Designing a minibinder against an Algoriphagus redoxin domain

The target is a redoxin domain-containing protein from Algoriphagus, and the sequence used may be a single domain of it. Its site is a patch of helices and loops that mixes hydrophobic and charged side chains.

Target sequence: MKSLSSYLLLVVILLSSCSDHPTTITFPDGLEEIQLGSNSESLCLDCPNKLVGYIDLSQRNPYFMKVNPDLWRDLHDNYPELEVIWVFAGENDKMNKQKLVEFLIEFDYPFSVLYDRQNSFFEHNKLVNVSFENIWIQSYFVRGEDIILSAEPGISELFQEQLDDFLELE

Starting design, a 78-residue minibinder: QLSEEIRELFEEVRELLGESELFEEFEEFKNGDEESAVNNAYYFLADEAEEFEDEEKAIRLIQKLERIIYLLKREERQ

The binder's helix 3 faces the target's R60, Y63, K94 and the loop around N134. Helix 4 runs from the target's Y63 and V67 to the stretch from G154 to E161. All structures here are model-generated, and their binding effects are predicted rather than measured. Each candidate is made from the working design, the best so far, and compared with it. Swaps are always in the binder.

The first candidate is N39->I/E48->N/Q63->K. On helix 3, N39 and E48 only graze target E133 and K94, respectively, while Q63 on helix 4 rests on target V67. According to the structural model, the set increases binding. I39 brushes target W136, N48 has no steady partner, and K63 stays on target V67. These contacts do not explain the gain, but all three swaps enter the working design.

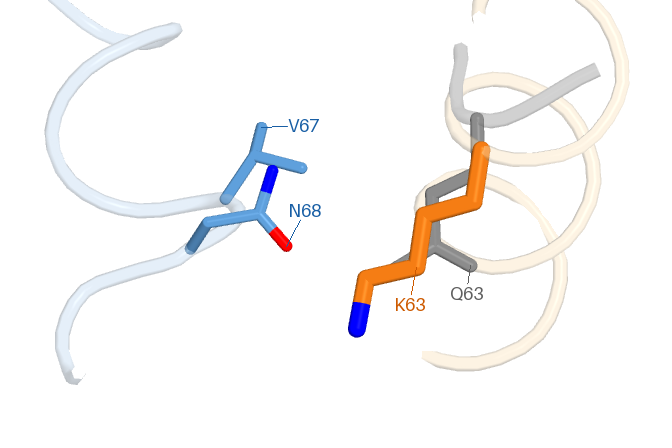
Q63->K beside target V67 and N68, with the old side chain gray, the new one orange and target residues blue. Here and below, any dashes link polar atoms that lie close in one sampled model; a bond that most other predictions lack is treated as absent in the text.

Next comes E55->Q/I62->W, on helix 4. E55 hydrogen-bonds to target Y63 and forms a salt bridge with target K66, and I62 packs against target V67. The pair appears detrimental to predicted binding and is dropped. Q55 has no steady contact, W62 still meets target V67, and the binder shifts position. The lost charge pair or the bulk of tryptophan could be responsible.

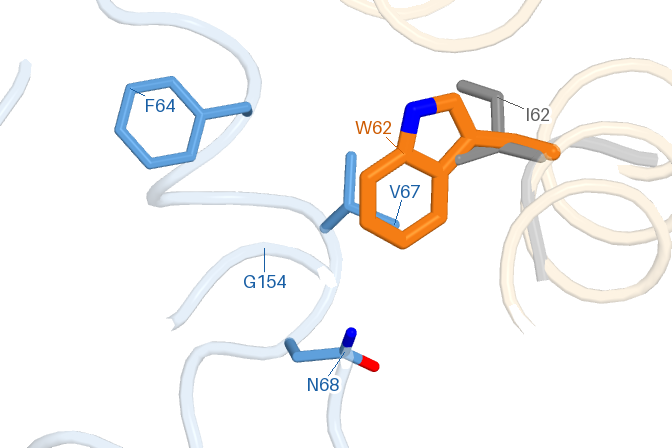
I62->W with target F64, V67, N68 and G154.

In A46->V/E50->Y/Y70->F, A46 and E50 of helix 3 start out at target Y63, the alanine only just in reach. Y70 of helix 4 lies on target E157, L158 and E161, hydrogen-bonding to E161. The best guess from the model is that binding is about unchanged, so the working design stays. V46 reaches target F64 and Y50 meets target N61. F70 keeps the packing without the hydrogen bond, suggesting that the ring matters more than its hydroxyl, unless the other swaps mask a loss.

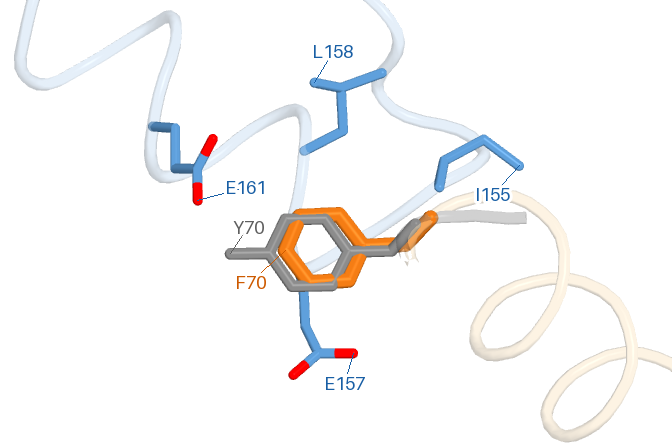
Y70->F with target I155, E157, L158 and E161.

A46->M/E50->N/K63->L changes the same two neighbors of target Y63, along with the lysine on target V67. Modeling suggests that the binder roughly retains its affinity, and nothing is carried forward. M46 packs against target F64 and V67, L63 stays on V67, and N50 only skims target N61. Better packing at position 46 may be offset by less at 50.

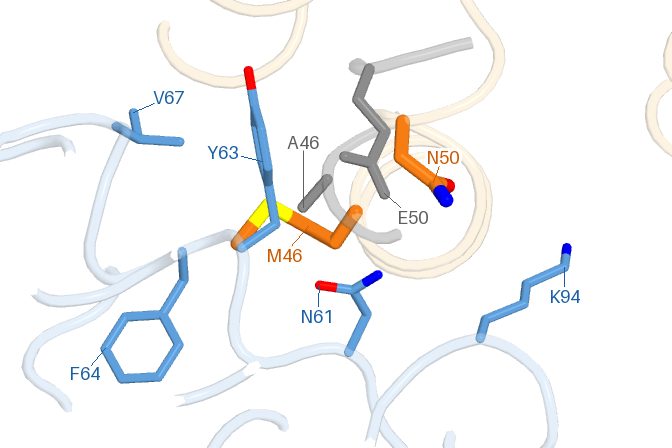
A46->M/E50->N with target N61, Y63, F64, V67 and K94.

Q1->S/E66->Q alters a terminal residue with no steady target contact, plus helix 4's E66, which hydrogen-bonds to target N68 and lies against target G154 and I155. With these in place, the target is predicted to be engaged about as well as by the working design, which stands. S1 stays clear of the target, and Q66 hydrogen-bonds to the backbone of target G154. A neutral polar group seems an adequate substitute for the charge here.

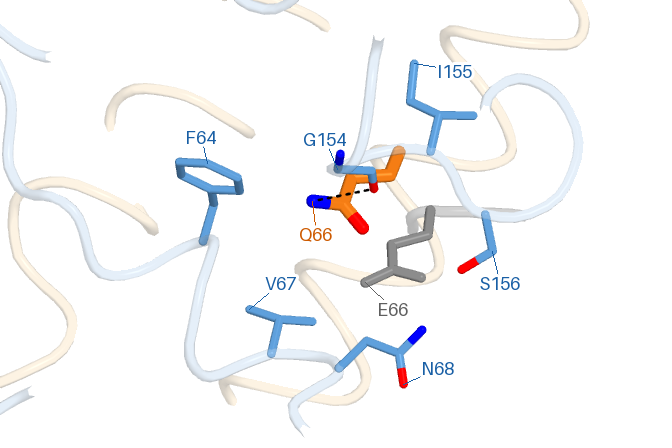
E66->Q with target F64, V67, N68, G154, I155 and S156.

E66->R/I69->V/Y70->R/K73->R falls entirely on helix 4. E66 and I69 share target I155, Y70 covers target E157, L158 and E161, and K73 grazes L158. With these installed, the binder is expected to be far inferior, and the set is discarded. The model cannot place it with confidence, so there are no new contacts to read. Clustered arginines may suit the hydrophobic I155 and L158 poorly despite the acids nearby, though no single swap can be blamed.

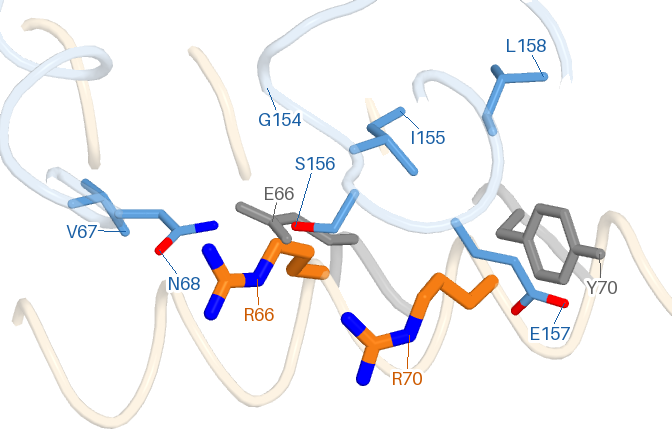
E66->R/Y70->R with target V67, N68 and G154 through L158.

Y43->G/E55->M/E66->Y spans both helices. Y43 rests on target W136, E55 bonds with target Y63 and K66, and E66 sits by target N68, G154 and I155. According to the structural model, the set sharply decreases binding, and it is not kept. No reliable bound arrangement emerges. Glycine removes a side chain and can loosen a helix, while methionine cannot form a salt bridge, so several losses may add up.

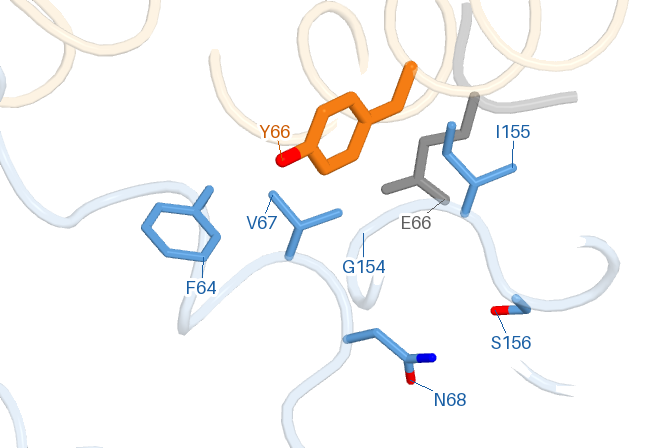
E66->Y with target F64, V67, N68, G154, I155 and S156.

In A46->L/D47->G/I62->V, A46 starts at the edge of target Y63, D47 forms a salt bridge with target R60, and I62 leans on target V67. The combination appears harmful to modeled binding and is set aside. L46 reaches target F64, but G47 keeps only a backbone hydrogen bond to target N61, and the shorter V62 loses steady contact. Those losses probably outweigh the new packing.

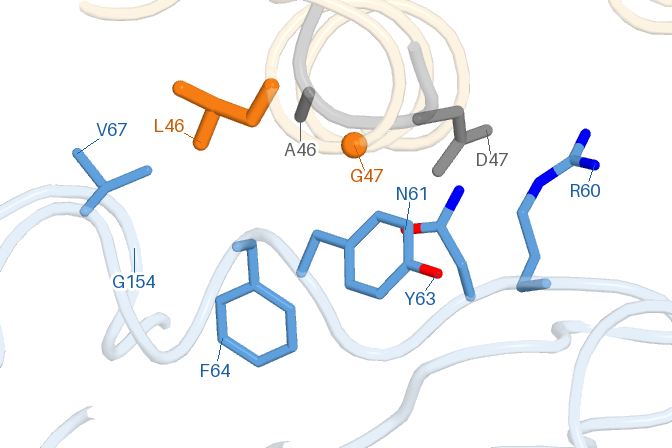
D47->G/A46->L with target R60, N61, Y63, F64, V67 and G154.

A49->I is a lone swap on helix 3, where the alanine packs against target Y63. The model's guess is that it strengthens binding, and it joins the working design. I49 touches target K66 as well as Y63, and binder Y42 gains packing on target I155, although binder E55 loses its hydrogen bond to Y63. Burying more nonpolar surface is the likely benefit.

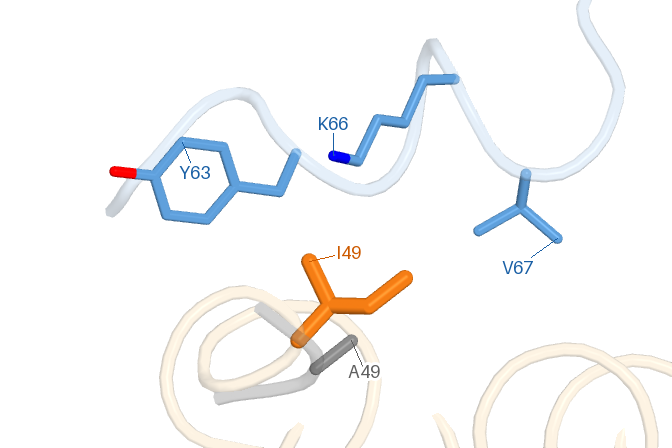
A49->I with target Y63, K66 and V67.

N40->Q/A46->N/I49->A/E50->F reworks helix 3. N40 grazes the loop at target F132, A46 now touches target F64, and I49 and E50 both contact target Y63 and K66. E50 pairs with that lysine but also sits near the like-charged target E106. Modeling suggests that the binder gains affinity, so all four are adopted, including the return to alanine.

F50 nestles among target N61, Y63, M95 and F103, and N46 hydrogen-bonds to the backbone of target N61, Y63 and F64. Q40 packs on target F132, and A49 retains Y63. Filling a largely hydrophobic pocket, easing charge repulsion and satisfying backbone groups could all contribute. The ring alone may not suffice, since the earlier candidate with Y50 brought no predicted gain.

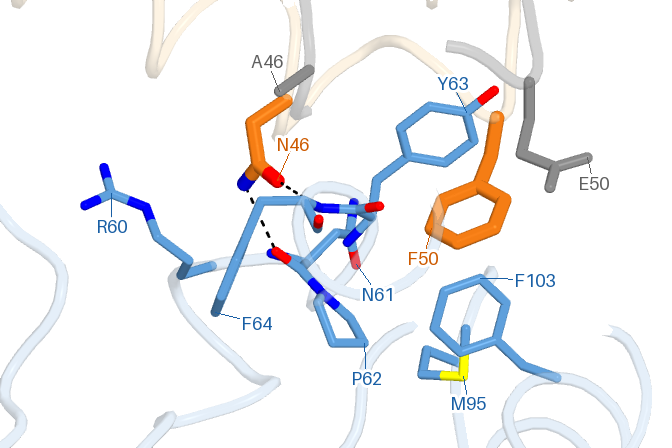
E50->F/A46->N with target R60 through F64, M95 and F103.

E66->Y now comes by itself, replacing the glutamate that bonds to target N68 and lies on target G154 and I155. With it in place, the target is predicted to be engaged less well, so E66 stays. Y66 adds packing on target W136 and I137, with hydrogen bonds to target E152 and the I137 backbone. However, binder Y43, N46 and D47 lose hydrogen bonds to the target's backbone. The ring seems to make room for itself at the expense of helix 3.

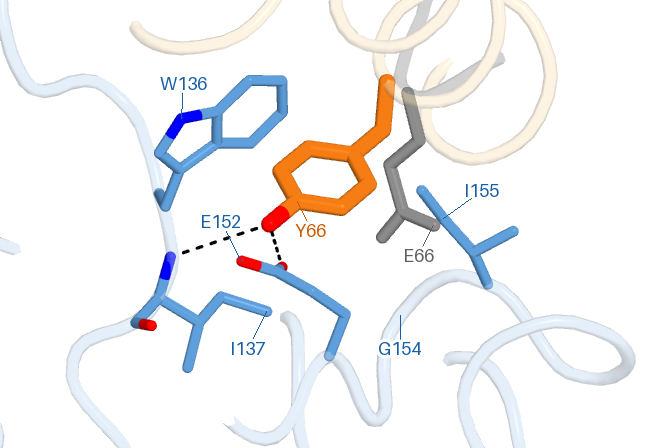
E66->Y with target W136, I137, E152, G154 and I155, the old binder overlaid on the new pose.

In Q40->S/K73->F, the outgoing glutamine rests on target F132 and the lysine on target I135. With the pair installed, the binder is expected to be about equivalent, and the working design is retained. S40 has no steady contact, and F73 settles on target L158. Either both positions are peripheral or a loss and a gain cancel.

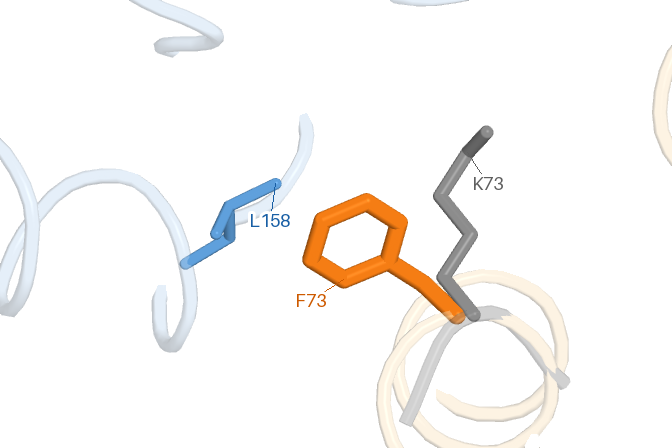
K73->F with target L158, the old binder overlaid on the new pose.

Y43->Q/E51->D shortens two helix 3 side chains. Y43 packs against target R60 and W136 and hydrogen-bonds to the backbone of target W136 and I137, while E51 lies along target K94 in a salt bridge. According to the structural model, the pair increases binding, and both are kept. Q43 preserves the packing without those hydrogen bonds, and D51 preserves the salt bridge. The contacts offer no clear reason for the gain.

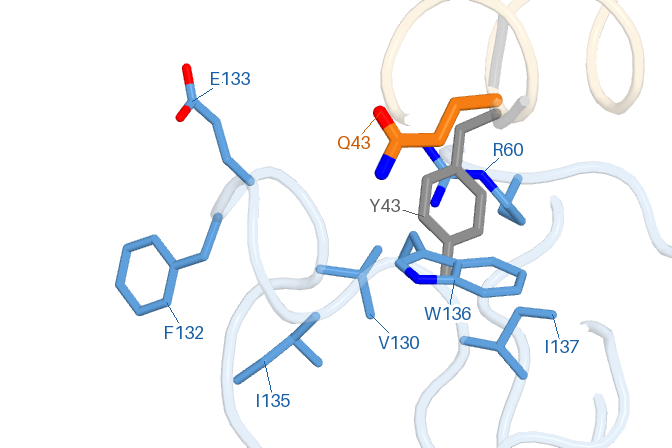
Y43->Q with target R60, V130, F132, E133, I135, W136 and I137.

A58->L/E66->D returns to helix 4, where A58 has no steady partner and E66 meets target N68, G154 and I155. The pair appears beneficial to predicted binding and is carried forward. L58 reaches target Y63, while D66 packs on target I155 and S156 and hydrogen-bonds to both the side chain and backbone of S156. Helix 3 gives up some contacts, but extra cover for Y63 and a short acid suited to the serine plausibly compensate.

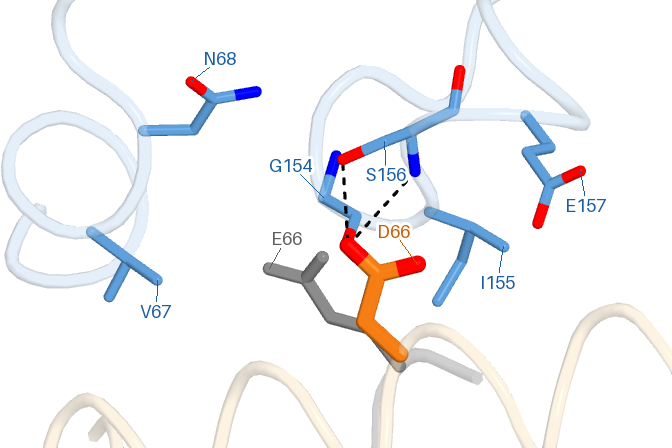
E66->D with target V67, N68 and G154 through E157.

D51->N/K63->R/D66->F/R67->M replaces the salt-bridge partners of target K94 (D51) and E157 (R67), the lysine on target V67, and the aspartate bonded to target S156. The model's guess is that binding weakens, so the set is dropped. R63 hydrogen-bonds to target N68 and the V67 backbone, and F66 packs among target V67, W136, G154 and I155. Both salt bridges and the S156 bonds vanish, which probably costs more than the new contacts return.

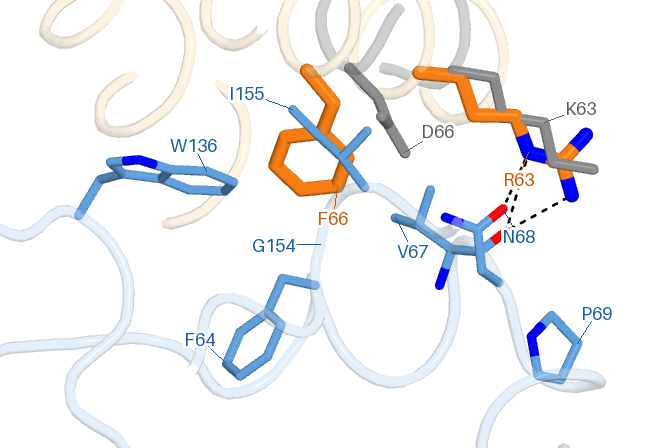
D66->F/K63->R with target F64, V67, N68, P69, W136, G154 and I155.

K63->R/R67->W again changes the helix 4 residues that rest on target V67 and pair with target E157. Modeling suggests that the binder keeps about the same affinity, and neither swap is adopted. R63 adds a hydrogen bond to the backbone of target V67, and W67 trades the salt bridge for packing on target E157. That bridge thus looks replaceable, and the previous candidate's predicted loss more likely arose at position 51 or 66.

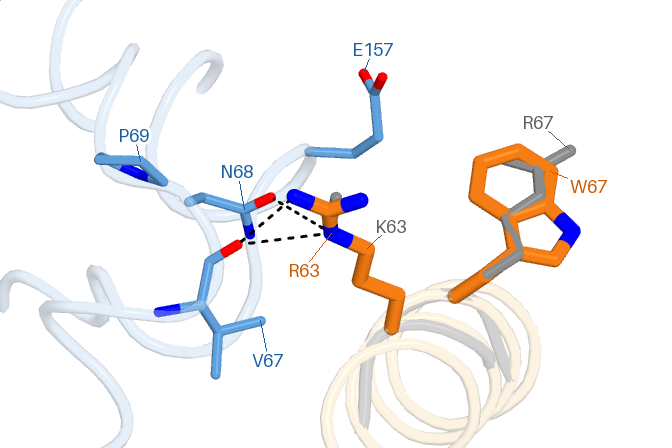
K63->R/R67->W with target V67, N68, P69 and E157.

The best design overall is the one completed by A58->L/E66->D. It is predicted to bind far better than the start, with a confidently modeled interface.

Final sequence: QLSEEIRELFEEVRELLGESELFEEFEEFKNGDEESAVIQAYQFLNDNAFDFEDEEKLIRLIKKLDRIIYLLKREERQ

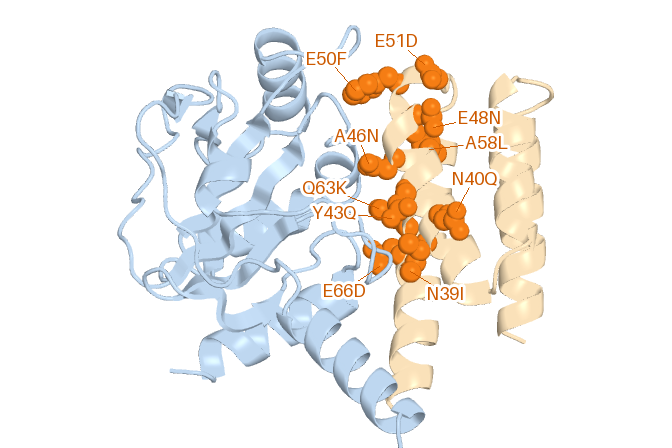
The whole final complex, with the target pale blue, the binder pale orange and side chains that differ from the start as orange spheres.

For this target, the predictions favor hydrophobic cover around its Y63 and V67, supplied by binder A49, L58, I59 and I62, with F50 extending to target M95 and F103. Isoleucine at 49 also helps in the model, though it is tested only before F50 arrives. On the other side of the site, binder I39, Y42 and Q43 meet the loop from target N134 to W136, Y42 and I69 pack on target I155, and an aromatic ring at 70 covers target L158.

The favored polar groups are N46 and D47 against the backbone around target N61, acids at 51 and 55 facing target K94 and K66, and a short acid at 66 for target S156. Binder positions 40, 63, 67 and 73 seem more tolerant. The predictions argue against an aromatic ring at 66. On the weaker evidence of combined swaps, they also disfavor glycine at 43 or 47, resizing I62, removing the acids at 51 and 55, and crowding helix 4 with arginines.